Scientist: What surface of the target, the carnitine operon protein CaiE, does this minibinder cover?

The target sequence is: MPGVHRSNHDTQVNDALVNDALFVAENAVIVGDVVLEKGVNVWYGAVIRGDLNSIRIGWGSNVQENAALHVERGCGVVIGSNVSIGHGAIVHGCTVGNNVIVGMGALLLNGAVIQENSIVGAGCVVREETTIPPRSLVVGVPGRVVRRLSDKEVDSIVKNAAEYRKLAEEHRRWKRIDGSDG

The starting binder is: MNENLKEYFQDIIDAIEETDYPEEEKEELKETMRRHQAQAEEYFKEHGISDELDEDETIDAIVKFWAS

Predicted structure:
Amino acid sequence: MPGVHRSNHDTQVNDALVNDALFVAENAVIVGDVVLEKGVNVWYGAVIRGDLNSIRIGWGSNVQENAALHVERGCGVVIGSNVSIGHGAIVHGCTVGNNVIVGMGALLLNGAVIQENSIVGAGCVVREETTIPPRSLVVGVPGRVVRRLSDKEVDSIVKNAAEYRKLAEEHRRWKRIDGSDG
Amino acid sequence: MNENLKEYFQDIIDAIEETDYPEEEKEELKETMRRHQAQAEEYFKEHGISDELDEDETIDAIVKFWAS
């Protein structure tokens, strides 16, 4: 798999769990204790570095261009299903529930918890140890919950993740143009 | 401009005003939302998104904007 690096002689790599990803861009970097569930798609220039703790990314989630997921010794990263991690977002040592959008350029800090069915707005900074309740629109610096999401917004989060999976299937075929039959 | 797009962001701005956050924070949040509205309007223009979208279609497009 492109961009996957292993630096410990005693470390065993679970290729089956990493191989369950739908798409991993050729220039994405995935290092350390990282598990990508089925349907996960990782886009160009993304960095997923589980060197000090673990990173787990749930079913069908996407990690978009130049996003960075990193850990701290006391804080792993857990990402639920149908999550969209927007362009250039930084997810650092925190937990993201199911059906969440992490907007472009957002910054989630150690110990933050974004509960399910929420939108973190573009450029929002969610401070350390902050818990965002379910079904929240959280925006600003520092991040503030400004209202609940409507049913249609929540449905659209799931639709958006599905659209990324369709797009990933197209890009998977492009990855094979370098002489691979595909 | 899509009127549903304007209403989406105005509803957020109205919700911010109803919070009990300090007035300085409310003003910063509202300014942020006006900036996001402008960015969403540009996103719609750049992607050829119709001004005639109904409310549900507009929400789908705004969610794509949030996710991009």

Colleague: It covers a patch of strands and loops, with hydrophobic I101, I119, L137, V139 and V146 bordered by R144 and R147, plus a target helix bearing K152, E153, S156, K159 and E163. The binder's first two helices lie mainly against the strands, and its third spans strands and helix. Every structure and binding effect we discuss is a computed prediction rather than a measurement.

Scientist: What is your best estimate for the first candidate: do I59H and A67E strengthen, weaken or preserve binding?

Colleague: They weaken it, by this estimate. Both sit in the binder's third helix. I59 rests against target K152 and E153, whereas H59 keeps only K152. E67 gains hydrogen bonds to target Q64 and N160 but gives up alanine's contact with I101. The polar gains may not repay the lost packing. The starting design remains the running best.

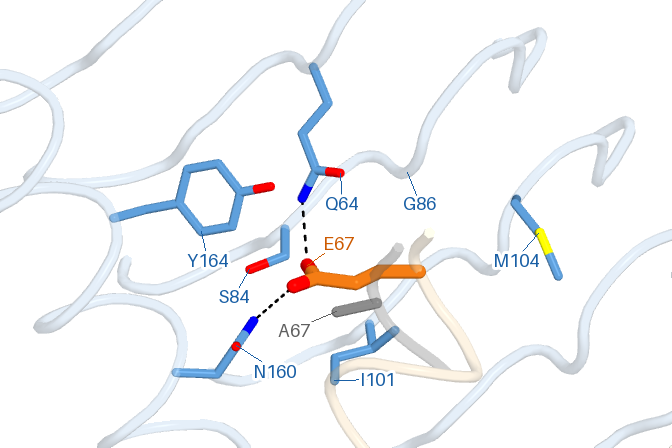
A67E is shown near target Q64, I101 and N160, with the old side chain gray, the new one orange and target residues blue. Dashes in these pictures mark polar contacts in a single prediction; the text goes by what most predictions agree on, which may be fewer bonds.

Scientist: Is the candidate with Y21Q, W66S and A67Y better, worse or the same as the running best?

Colleague: Far worse, as predicted. Beforehand, binder loop residue Y21 lies against target R144, W66 covers I119 and G121, and A67 meets I101. The candidate cannot be placed reliably on the target, so no new contacts are available to explain the drop.

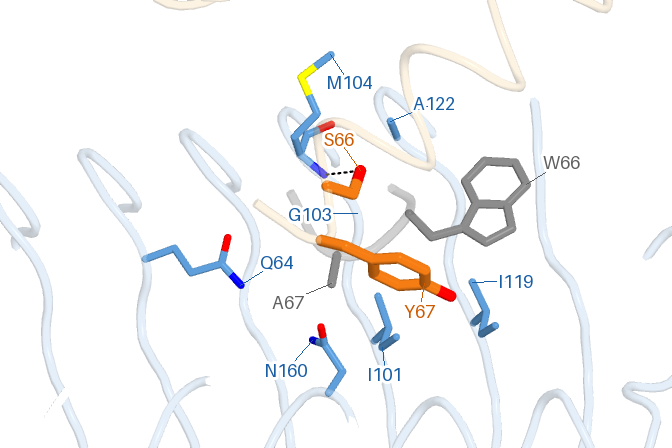
W66S and A67Y are shown with target Q64, I101, M104 and I119.

Scientist: Do I12L, Y21M and K64L make this a better binder?

Colleague: No, a worse one in the prediction. L12, in the first helix, keeps target L137 and adds R147. However, M21 loses tyrosine's hydrogen bond to the target's V145 backbone, and L64 loses lysine's salt bridge to E163. Those polar losses plausibly outweigh the added packing.

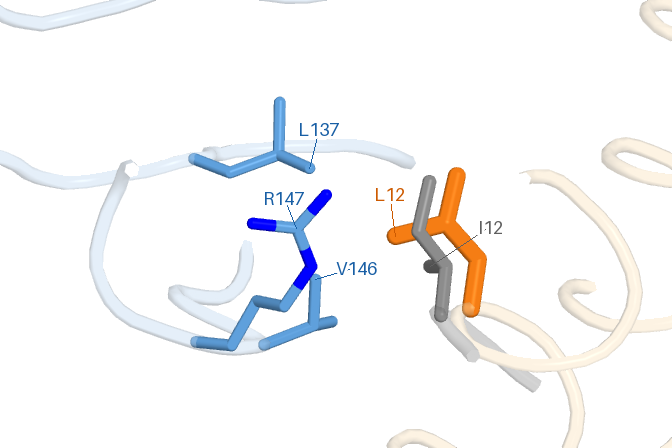
I12L is shown with target L137, V146 and R147.

Scientist: True or false: I59V with K64R makes the binder weaker.

Colleague: False, it is predicted to bind more strongly, and this becomes the running best. V59 touches target K152 and E153 just as isoleucine does, while R64 gives up the salt bridge to E163 and only grazes N160. These contacts don't explain the gain.

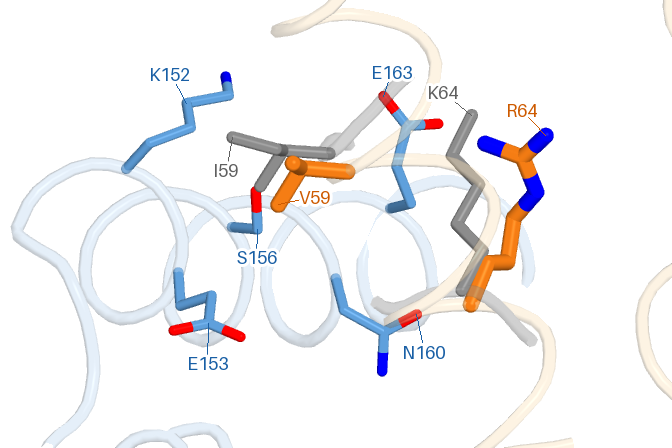
I59V and K64R are shown with target K152, E153, N160 and E163.

Scientist: Would you expect Y8W, A15S and H36Q to strengthen, weaken or preserve binding?

Colleague: Strengthen it, by this estimate, so all three carry forward. In the first helix, W8 keeps a hydrogen bond to target E153, and S15 stays against R147. In the second, Q36 keeps a hydrogen bond to the target's A122 backbone. Packing on E153 and A122 actually diminishes, so the source of the improvement is unclear.

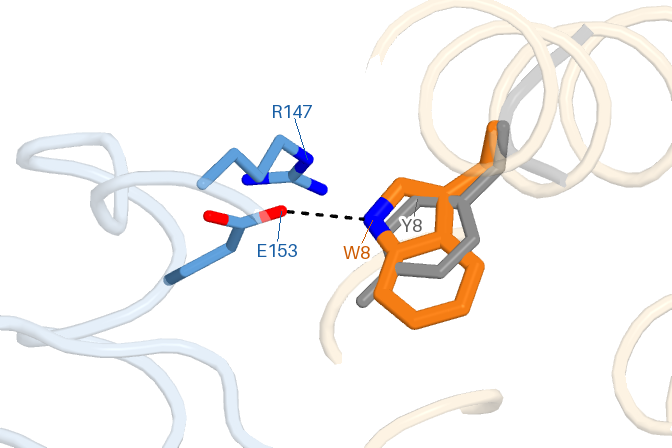
Y8W is shown with target R147 and E153.

Scientist: How does the candidate with I12L, Y21F and D56P compare with the running best?

Colleague: Its predicted binding is far worse. L12 now only brushes target L137 and V146. F21 still lies against R144 but lacks the hydroxyl that bonds to the V145 backbone. P56 nearly loses aspartate's contact with target K152, and proline may also disturb the third helix.

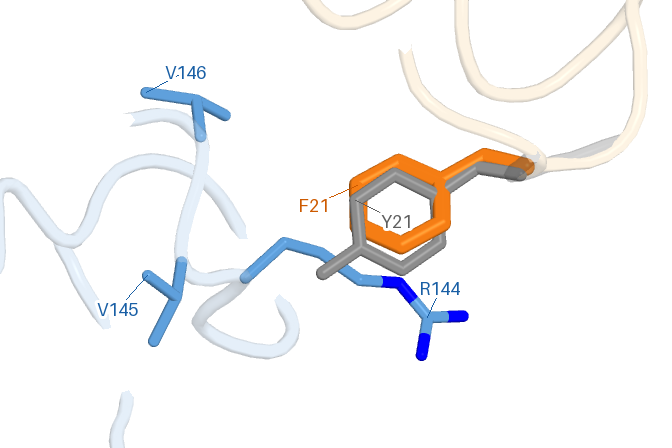
Y21F is shown with target R144, V145 and V146.

Scientist: Does the binder improve with Q36L and D60V?

Colleague: No, it is predicted to be much worse. Leucine cannot make Q36's hydrogen bond to the target's A122 backbone. In the third helix, D60 forms salt bridges with target K152 and K159 and a hydrogen bond with S156, while valine merely skims S156. Both substitutions put hydrocarbon where the target offers polar partners, a likely cost.

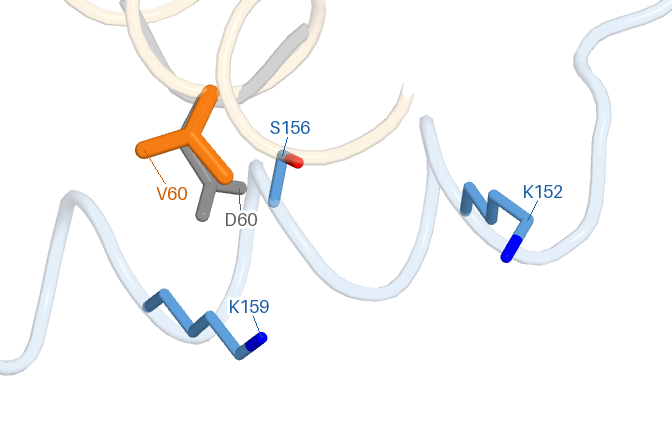
D60V is shown with target K152, S156 and K159.

Scientist: True or false: I12V, V59I and W66I together weaken binding.

Colleague: False, computed binding strengthens, making this the running best. V12 keeps target L137, and the restored I59 keeps K152 and E153. I66 retains tryptophan's packing on target I119 and G121 and its backbone hydrogen bond with M104, but lets go of A122 and L137. Smaller branched side chains at 12 and 66 may fit more comfortably, though no single substitution can be credited.

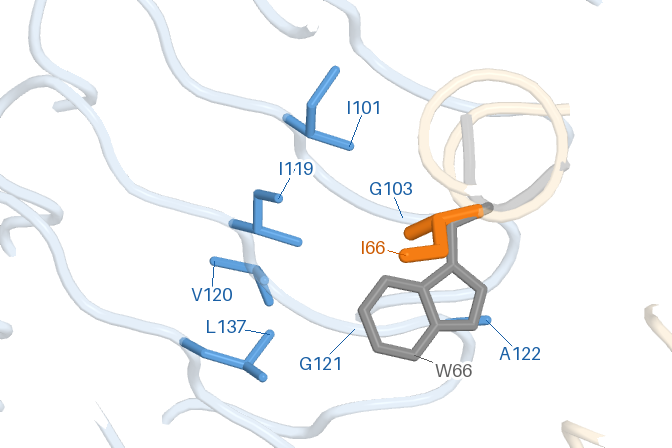
W66I is shown with target I119, G121, A122 and L137.

Scientist: What is your estimate for Y21M, E25Y and L29V: stronger, weaker or unchanged binding?

Colleague: Weaker, by this estimate. M21 again loses the bond to target V145. In the second helix, Y25 trades glutamate's salt bridge with R144 for packing and hydrogen bonds at the target's V141 and P142. V29 touches G140 instead of leucine's partners, V139 and R144. A looser hold around that target arginine may be responsible.

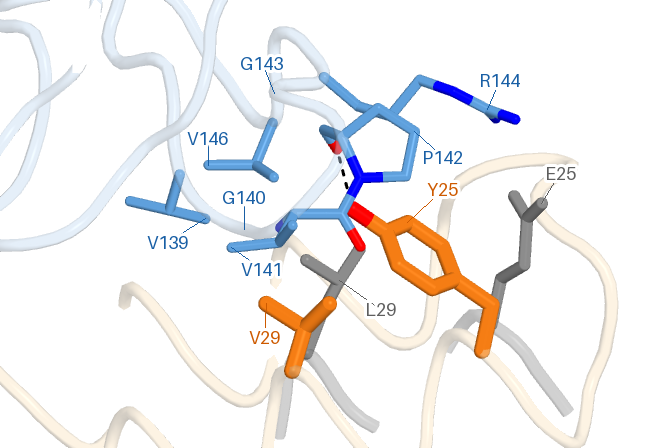
L29V and E25Y are shown with target V139, G140, V141, P142 and R144.

Scientist: Is the V12K, L29I and D60M candidate better, worse or the same?

Colleague: Far worse, by prediction, with no dependable placement on the target. In the running best, V12 meets target L137, L29 meets V139 and R144, and D60 pairs with K152 and K159. Putting a charge against leucine while removing one beside the lysines could be costly, but that is inference from the old contacts alone.

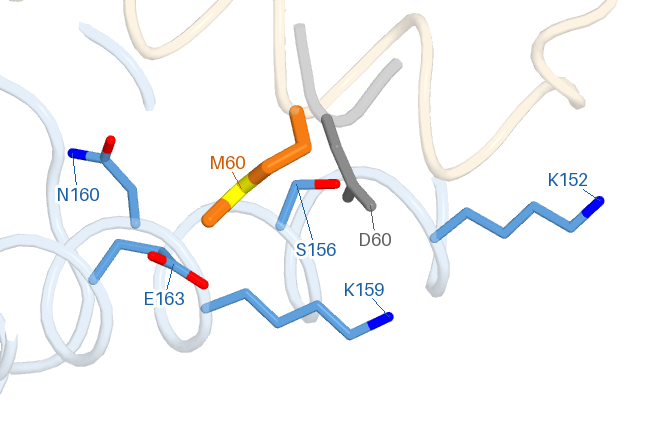
D60M is shown with target K152, S156 and K159.

Scientist: Do E25Q, D56A and I66T make a better binder?

Colleague: No, a far worse one as modelled. Neutral Q25 loses the salt bridge to target R144, and A56 no longer reaches K152. T66 is branched like isoleucine but smaller and polar. It keeps only glancing contacts, losing the packing on target I119 and G121 and the backbone bond with M104.

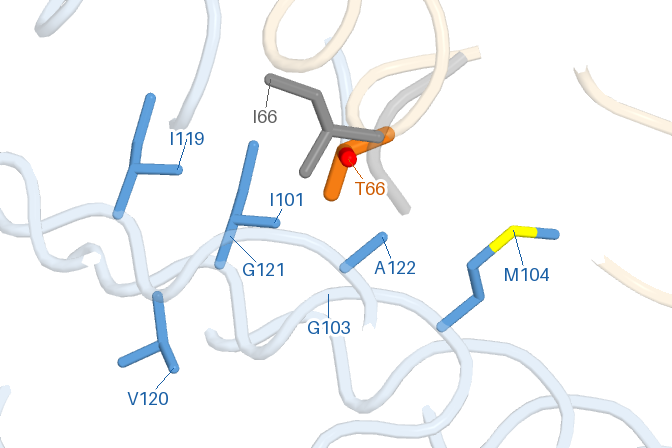
I66T is shown with target M104, I119 and G121.

Scientist: True or false: D56E with I66V makes a weaker binder.

Colleague: False; predicted binding barely shifts, and the running best stays. E56 exchanges packing on target K152 for a salt bridge with K159, while binder D60 loses its bridge to K152. V66 loses target I119 but retains G121 and the backbone bond with M104. Gains and losses may roughly cancel.

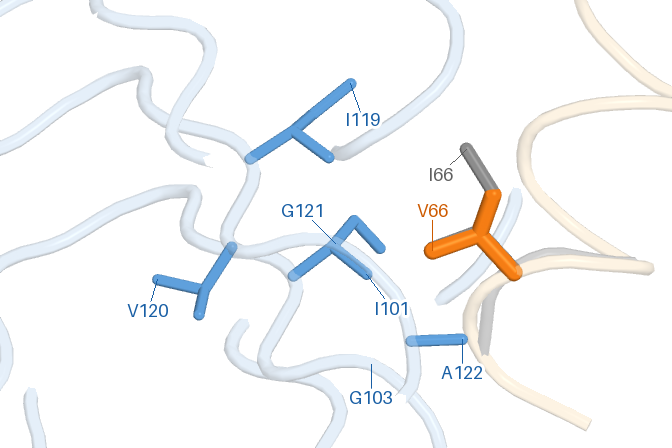
I66V is shown with target I101, I119 and G121.

Scientist: By your best estimate, do Y21W, I59N and R64V strengthen, weaken or preserve binding?

Colleague: They weaken it greatly, by this estimate. W21 lies against target R144 and V146 but loses the V145 hydrogen bond. N59 scarcely reaches isoleucine's partners, K152 and E153. In the current running best, R64 forms a salt bridge with target E163 and leans on Y164, and valine does neither.

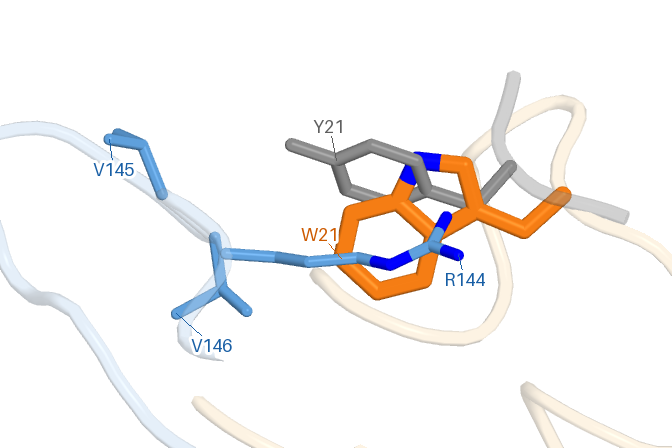
Y21W is shown with target R144, V145 and V146.

Scientist: Is the candidate with D60S, F65P and A67R better, worse or the same as the running best?

Colleague: Far worse in the prediction, and its bound arrangement is uncertain. The substitutions remove D60's charge beside the target lysines, replace the F65 ring that rests on target M104, and put a long side chain where A67 meets I101. Proline could also break the third helix, but these effects cannot be separated.

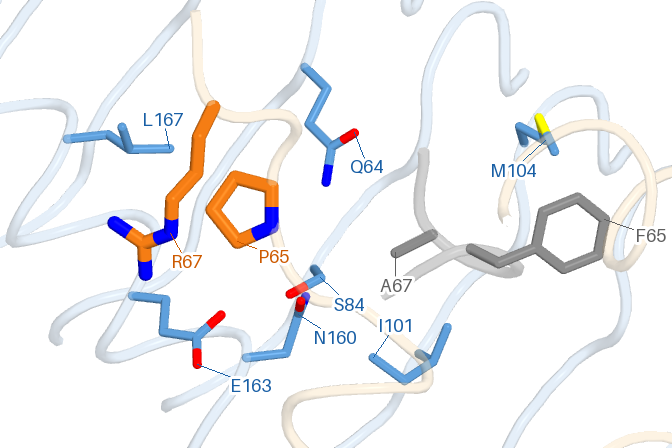
F65P and A67R are shown with target Q64, I101 and M104, with the candidate laid onto the earlier design's pose.

Scientist: Do S15Y, L29Y and I66L improve the binder?

Colleague: No, it is expected to bind far worse. Y15 keeps serine's contact with target R147. Y29 gains hydrogen bonds to R144 and the P142 backbone but leaves V139. L66 keeps the backbone bond with target M104 yet loses I119 and G121, which suggests that shape matters there as well as hydrophobicity.

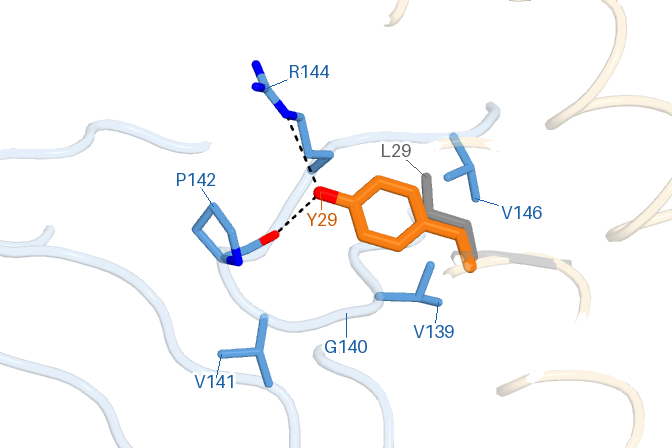
L29Y is shown with target V139, G140, P142 and R144.

Scientist: True or false: V12W and D56Y weaken binding.

Colleague: True, predicted binding becomes much weaker. W12 keeps target L137 and adds R147, and Y56 stays against K152, while binder I66 loses G121. These modest changes don't readily explain so large a drop, though the bulky rings might alter how the binder sits.

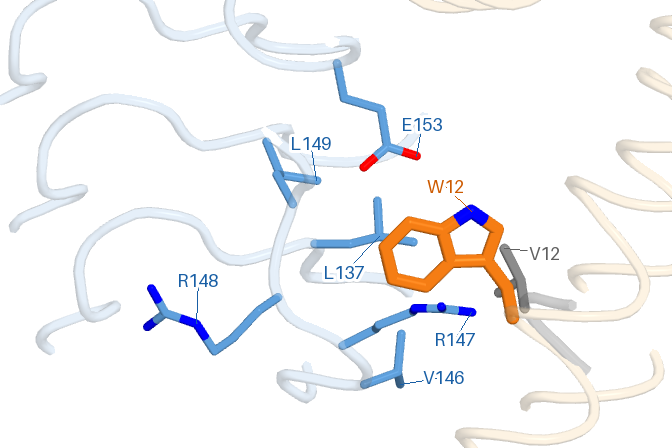
V12W is shown with target L137, V146 and R147.

Scientist: Would you estimate that E25S, L29A and D60E strengthen, weaken or preserve binding?

Colleague: They weaken it sharply, by this estimate. The short S25 and A29 make no lasting contact, giving up the salt bridge to target R144 and the packing on V139 and R144. E60 still pairs with target K152 and K159 but loses aspartate's hydrogen bond to S156. The second helix's reduced grip may contribute.

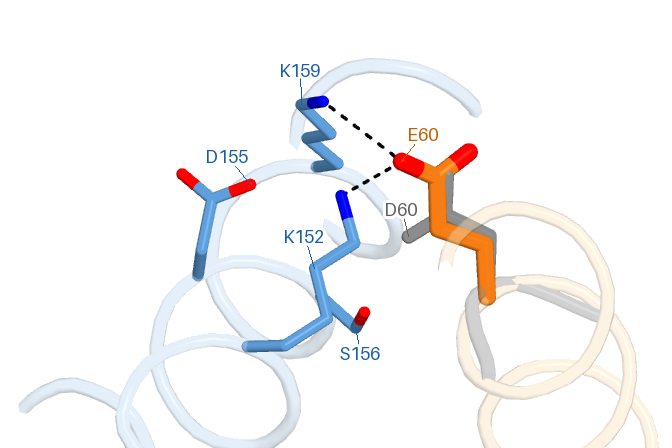
D60E is shown with target K152, D155, S156 and K159.

Scientist: Which design is best overall?

Colleague: The one carrying Y8W, I12V, A15S, H36Q, K64R and W66I, with position 59 back at isoleucine. It is predicted to bind far better than the start, and its interface is modelled with confidence.

Its sequence is: MNENLKEWFQDVIDSIEETDYPEEEKEELKETMRRQQAQAEEYFKEHGISDELDEDETIDAIVRFIAS

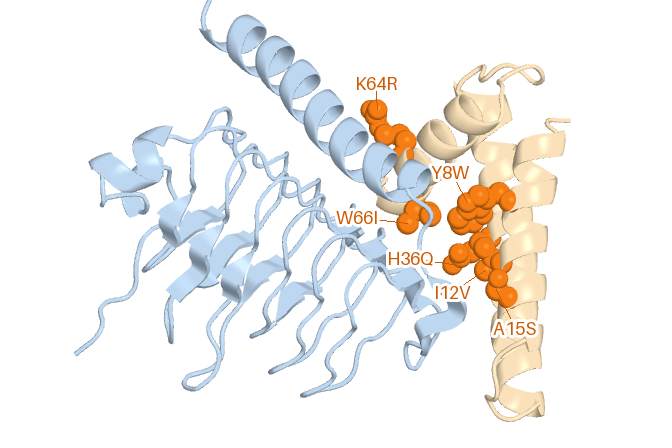
The whole final complex is shown with the target pale blue, the binder pale orange and side chains that differ from the start as orange spheres.

Scientist: So what does this target want from a binder?

Colleague: The predictions favor moderately sized hydrophobic side chains over the target's strands: binder V12 on L137, I16 on V146, L29 and M33 on V139, V63 and A67 on I101, and I66 on I119. Binder I59 adds packing against the target helix.

Around these, they favor well-matched polar groups. Binder Y21 offers a ring to target R144 and a hydroxyl to the V145 backbone, while acidic E25 pairs with R144. Binder D60 engages target K152, S156 and K159, and basic R64 faces E163. Binder W8 and Q36 donate hydrogen bonds to target E153 and the A122 backbone, respectively.

The predictions disfavor candidates that replace Y21, strip the charge from 25 or 60, swap L29, put polar residues at 59 or 66, add bulk at 12 or 67, or introduce proline into the third helix. Because the substitutions come in groups, each preference is an inference, but new contacts alone repeatedly fail to improve predicted binding when established ones are lost.